Substitutions in a minibinder against a bacterial ferritin-like domain-containing protein

Target sequence: MSDAPESLEDLYIDELKDLWSANDQMQRTVKKIAGKASEPKLKEMLATSMDGIAKHTDILKGLIVAQGEKAQKEHCKGMEGLVAEAVKHTLEEGPEKGPLLDAQIIAQYQRMTHYGIAGFGTAAAFANALGLKEDVKQLKLATKEIYGGDQYATMLAETLVNIDAEEEA

Starting binder sequence: GKSSLSEKELEKFLDSLERQYKREKNLSDDEVYGFLRFMENLFGKEIADKFEKKFRKRFKKKDGHYFLQ

The two are predicted to dock like this:
């Protein structure tokens, strides 16, 4: 058995399968972390993000099958590390529930979203080089949507959460 | 229920985007599109459209990018 990629198509398929695993890991982690959030707008942001992740995962599954591949994910060690950090800093060793914990939740959420931005963007670039125009369209849409959540998280932190955290310190 | 956003909160969000633009000096068409879609998913079309209208009063689009007026 050889798992080493031998073509750009192999890299593309590997990336799609890796992102599926990353999305599954992120969604489970965000669900757990949402239970610790205090700010209602943060809770709502995290819930909306879980819906977006599910949508993007369905896109990945379809693209993998369209390449003639078995609908199967590959374990993502990158997201595993990010999830471990998120769990450590929010669920295990995080601040007490309140604005300071909310600030930490946003920080960890944004790290995980940037993994997705890089991954979906990379997959889109591979798809473009392979001439897969519909794949590019769907992957670019997903990338834009992930980035939108990241921008909203920054805005929520700046306008509400970090301000509240500083005032309570 | 569906999330809500007051007029005062809307203006704070727009102020945040203005500060972000000053730091990064670049808001691409793709970034704005993604943000507006996230707003719509979170708050619904009516609030997202209102936000976009106010956004376009502060930012003008040129060559695929938005800049402050």

All structures and binding changes here are computed from modelled interfaces, and none is measured.

The first candidate makes the substitution S16→I in the binder's first helix, where the serine rests on target M155 and hydrogen bonds to target E158. The change is predicted to be harmless but brings no gain, so the starting design remains the baseline. Isoleucine lies against both residues, and its nonpolar contact may offset the lost hydrogen bond.

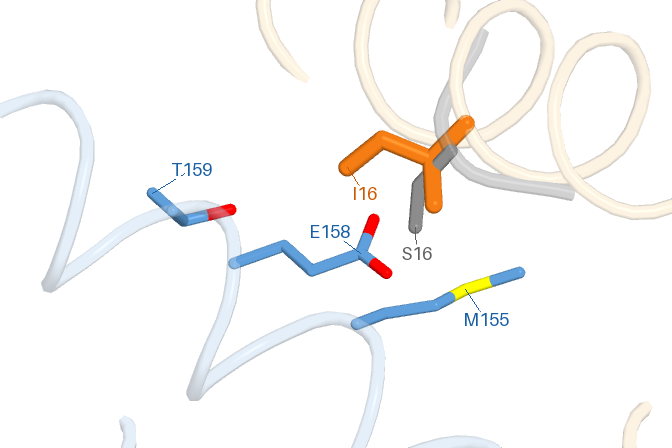
S16→I with target M155, E158 and T159; in the close-ups, the old side chain is gray, the new one orange and the target's residues blue. Dashes in these pictures mark polar contacts in a single prediction; the text goes by what most predictions agree on, which may be fewer bonds.

Next is G34→L, in the binder's second helix, where the glycine only grazes target K144 and G148. This is predicted to be very harmful and is dropped. No reliable bound arrangement emerges. The helix probably lies so close to the target here that a leucine has no room.

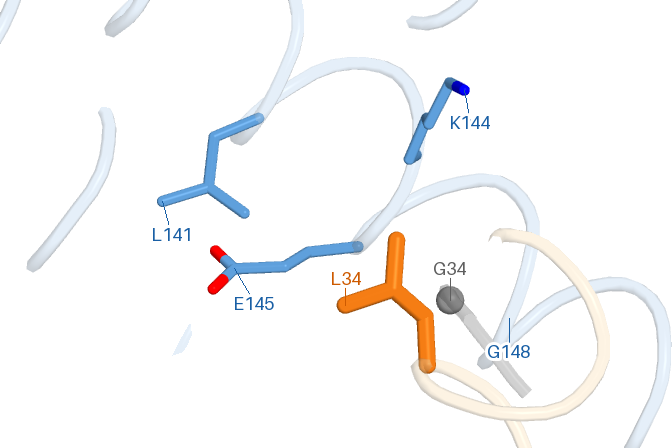
G34→L with target L141, K144, E145 and G148.

One candidate pairs F13→G with F38→L. In the first helix, F13 covers target Y152, M155 and T159, while in the second, F38 sits among target M45, T48, G148, G149 and Y152. Together they are predicted to be severely harmful, and neither is kept. The complex can no longer be modelled with confidence. Removing both rings presumably strips away much nonpolar contact, and glycine may also weaken the first helix, but the blame cannot be divided between the substitutions.

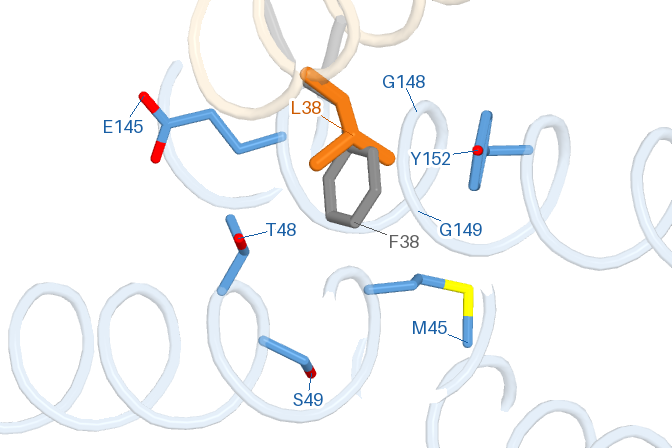
F38→L with target M45, T48, S49, E145, G148, G149 and Y152.

R23→N replaces a first-helix arginine that forms a salt bridge with target E158. The predicted effect is neutral, and the baseline stands. Asparagine makes no lasting contact, but binder Q20 now meets target T154 and binder Y21 hydrogen bonds to target Q151. The bridge seems dispensable, perhaps because these neighbors compensate.

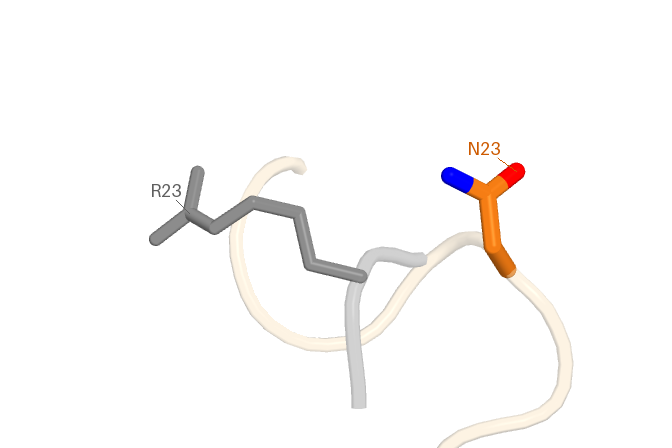
R23→N, with the old binder laid onto the new pose and no target residue near enough to draw.

In the second helix, D30 lies against target K144 and pairs with its charge. D30→W is predicted to be harmless, with no advantage that would carry it forward. Tryptophan touches target K144 and Y147, and elsewhere binder F43 reaches target K41. The broad ring may recover in contact area what is lost with the salt bridge.

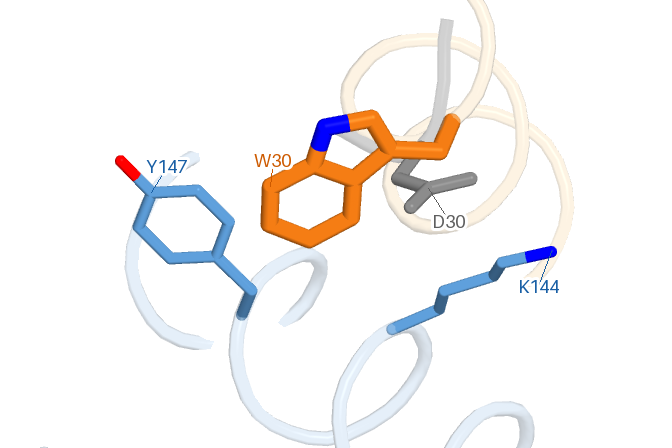
D30→W with target K144 and Y147.

The next candidate combines F13→W and R19→N in the first helix. F13 rests on target Y152, M155 and T159, whereas R19 only skims target E158 and T159. The pair is predicted to make little difference and is set aside. W13 keeps the old partners, adds target K41 and hydrogen bonds to T159, while N19 has no persistent contact. Binder K12 gains a hydrogen bond to the backbone of T159, but binder S3, R37 and M39 lose their packing against target E44, L141 and Y152, respectively. The larger ring evidently fits, with gains and losses that may cancel.

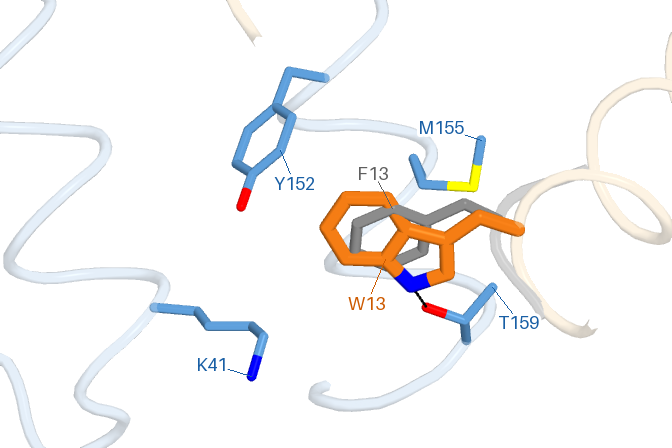
F13→W with target K41, Y152, M155 and T159.

L27→S alters the loop between these helices, where leucine just brushes target Q151. Predicted binding is essentially unchanged, and so is the baseline. Serine is equally peripheral, which suggests that this side chain contributes little to the interface.

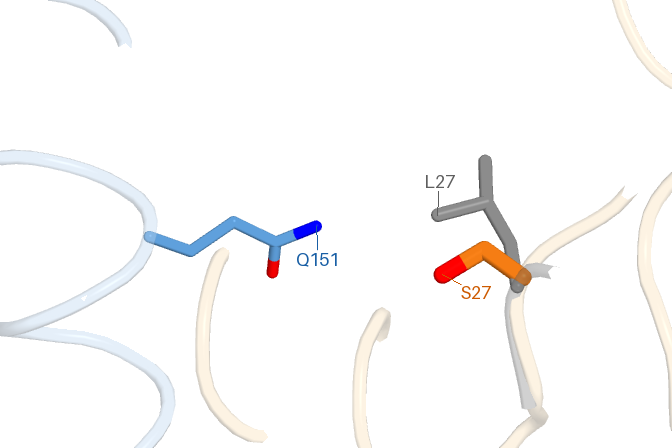
L27→S with target Q151.

Y33→W enlarges a second-helix ring that lies on target L141 and K144. This substitution is predicted to be helpful and enters the baseline. Tryptophan retains both partners and extends to target E145, although binder D30 loses its salt bridge to K144 and binder R37 its contact with L141. The wider ring probably covers the leucine and the hydrocarbon stem of the lysine more fully.

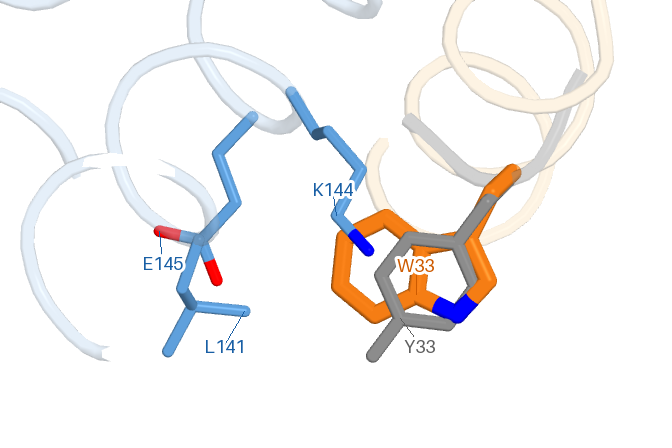
Y33→W with target L141, K144 and E145.

One helical turn along, R37 packs against target E145 and forms a salt bridge with it, while also lying near the positive charge of target K55. Reversing the charge with R37→E is predicted to be harmful, so arginine stays. Glutamate still touches E145, but now places acid beside acid. That repulsion and the lost bridge likely outweigh both the relief near K55 and the bridges that appear from binder R19 to target E158 and binder D30 to target K144.

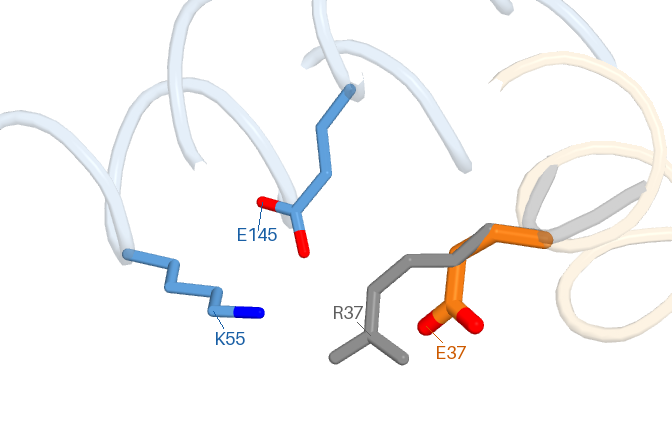
R37→E with target K55 and E145.

G34→D puts a short, charged side chain in place of the glycine that skirts target K144 and G148. The candidate is predicted to be strongly harmful and is discarded. As with leucine, no dependable complex is obtained. Aspartate could in principle pair with K144, but the shared result points to a lack of space, perhaps compounded here by burying a charge.

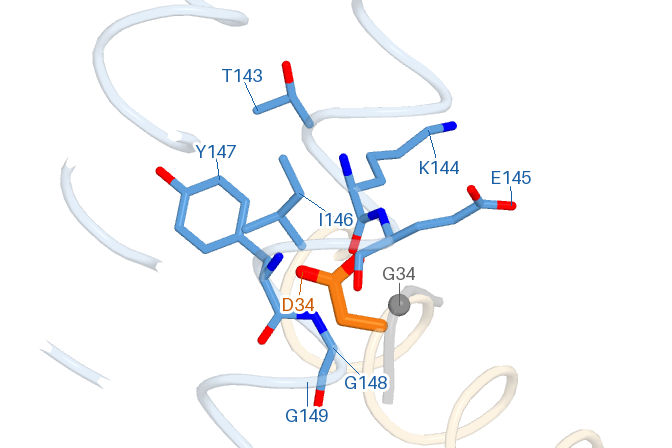
G34→D, with the variant laid onto the earlier design's pose, beside target T143, K144, E145, I146, Y147, G148 and G149.

R23→M and L42→R come together in the following candidate. R23 bridges to target E158, and L42, in the second helix, nestles against target E44 and Y152. The combination is predicted to be very harmful, leaving the baseline as it is. Its placement on the target is too uncertain to assign contacts. Because position 23 tolerated losing its charge earlier, suspicion falls on a long, charged arginine disrupting the packing against Y152, although neither substitution is tested alone.

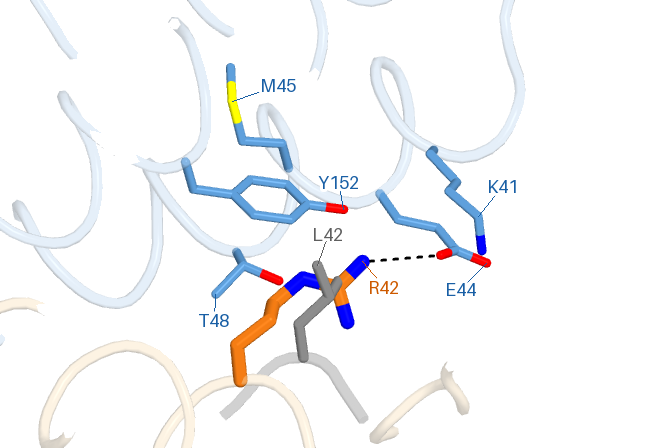
L42→R with target K41, E44, M45, T48 and Y152.

E31→R reverses a charge in the second helix, where the baseline's glutamate makes only glancing contact with target Y147 and Q151. It is predicted to be helpful, and R31 is carried forward alongside W33. Arginine lies against Y147 and hydrogen bonds to it, and its length and flat, charged tip plausibly suit that ring better. Binder W33 meanwhile loses touch with target E145, so that contact appears inessential.

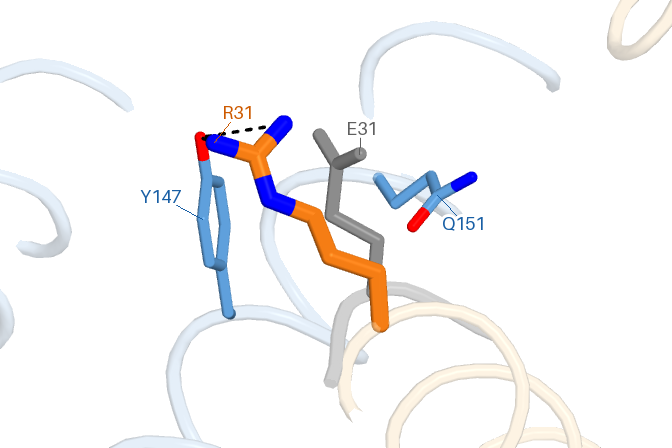
E31→R with target Y147 and Q151.

In the first helix, E9 forms a salt bridge with target K41. The prediction for E9→N is neutral, and the glutamate is retained. Asparagine gives up the bridge and only grazes target L160, which binder F13 now packs against. The charge pair may be worth little, or the new contact may make up for it.

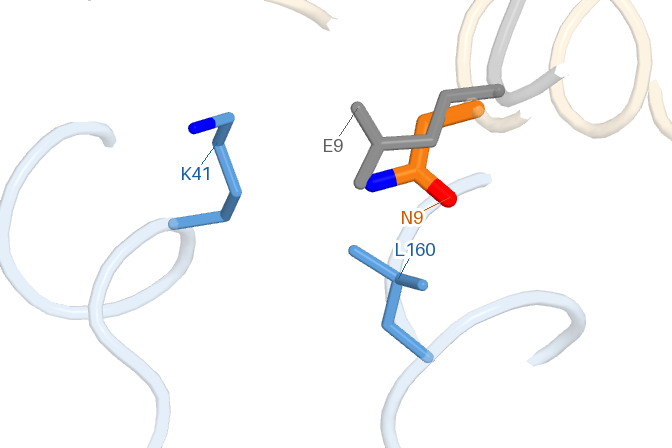
E9→N with target K41 and L160.

G34→T introduces a small, branched side chain at the glycine facing target K144 and G148. A strongly harmful effect is predicted, and glycine stays. This time the contacts can be read: threonine presses on K144, while binder W33 loses target L141 and K144, and binder R37 no longer packs on target E145. The side chain seems to prop the helix away from the target, a steric explanation that also fits leucine and aspartate.

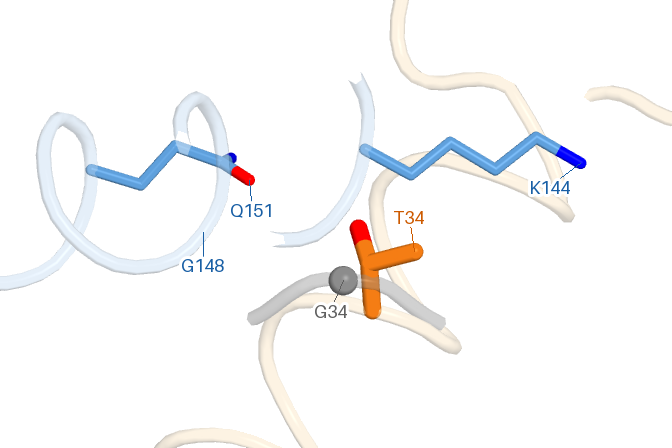
G34→T with target K144, G148 and Q151.

Another candidate joins S3→M, in the binder's N-terminal loop, to F35→L in the second helix. The serine hydrogen bonds to target E44, and the phenylalanine sits on target Q151, Y152 and M155. This pair is predicted to be very helpful, and both join the baseline. Methionine spreads over target P40, K41 and E44, while leucine keeps the phenylalanine's partners; binder M39 loses contact with Y152. The benefit could come from added nonpolar contact in the loop, an easier fit at position 35, or both, since no candidate separates them.

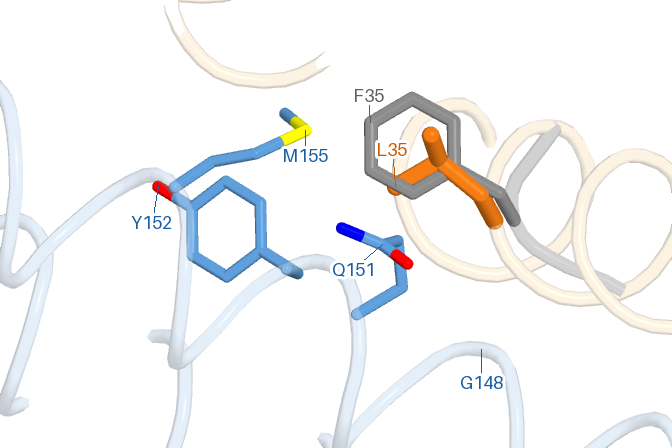
F35→L with target G148, Q151, Y152 and M155.

D30→E lengthens an acidic side chain that, in this baseline, touches target K144 without a salt bridge. It is predicted to be harmless but no better, and is not adopted. Glutamate makes the same contact. Taken with the earlier tryptophan, this suggests a permissive position.

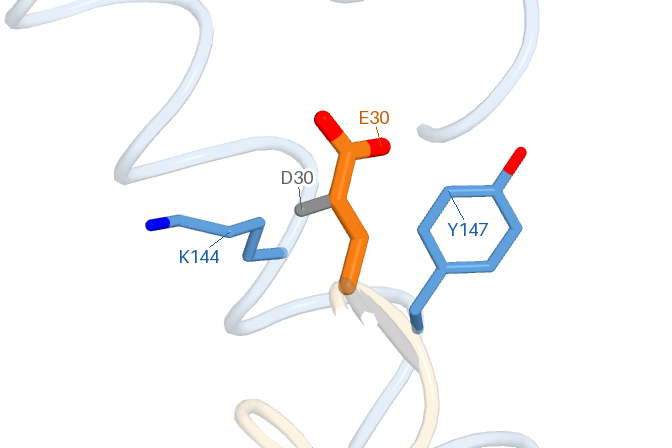
D30→E with target K144 and Y147.

In the N-terminal loop, S4 is now only marginally in touch with target K41. With S4→N, predicted binding holds level and the baseline does not move. Asparagine engages K41 just as faintly, so the swap between small polar residues probably goes unnoticed by the target.

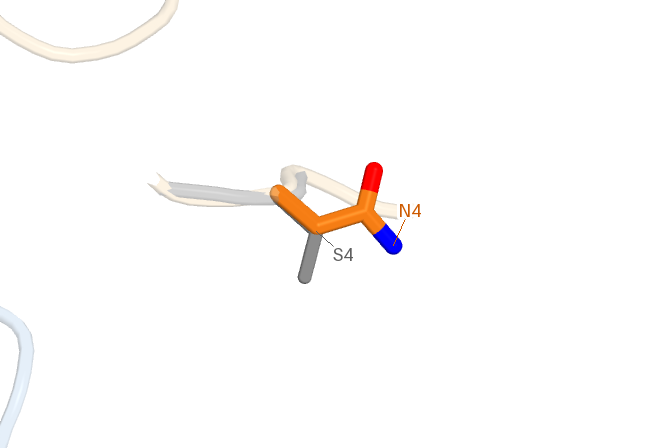
S4→N, with no target residue close enough to draw.

L10→I changes a first-helix residue that has no sustained contact with the target. This candidate is predicted to be neutral, and leucine remains. Isoleucine does not engage the target either, consistent with a conservative change outside the interface.

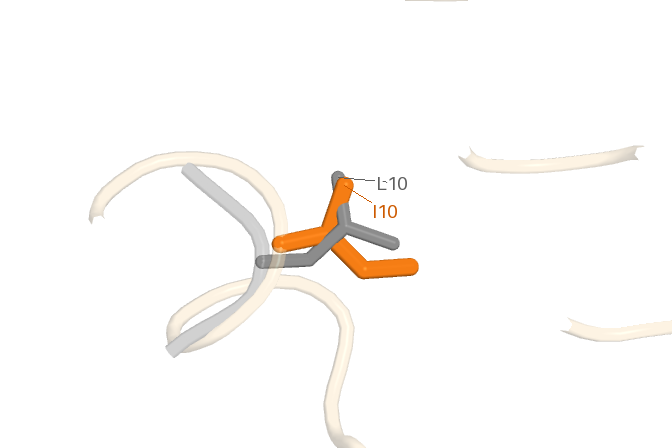
L10→I, with no target residue within drawing range.

The best design overall carries S3→M, E31→R, Y33→W and F35→L. It is predicted to bind far better than the starting design, and its interface is modelled with confidence.

Final binder sequence: GKMSLSEKELEKFLDSLERQYKREKNLSDDRVWGLLRFMENLFGKEIADKFEKKFRKRFKKKDGHYFLQ

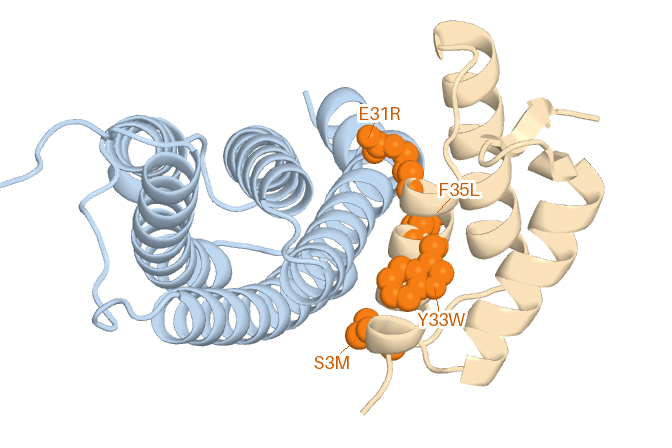
The whole final complex, with the target in pale blue, the binder in pale orange and the side chains that differ from the start as orange spheres.

The predictions favor a binder that lays nonpolar side chains around target Y152 and M155. Binder F13, L35, F38, L42 and F43 all meet Y152, and F38 also reaches target M45, T48, G148 and G149. Shrinking F13 and F38 together is disfavored, as is L42→R when paired with R23→M, so bulky, uncharged residues are the safer choice there. The clearest requirement is glycine at binder position 34, opposite target G148: nonpolar, acidic and small polar replacements are all predicted to be very harmful.

Around that center, the predictions favor tryptophan at binder position 33 over target L141 and K144, and arginine at 31 against target Y147. In the final model, R31 also contacts target Q151 and forms a salt bridge with target D150. Position 37 is better positive than acidic beside target E145. Methionine at 3, covering target P40, K41 and E44, and leucine at 35 are favored as a pair. Binder positions 4, 9, 10, 16, 23, 27 and 30 each accept a substitution with little predicted change, so an extra contact or salt bridge at the margins appears to matter less than preserving the close fit of the second helix.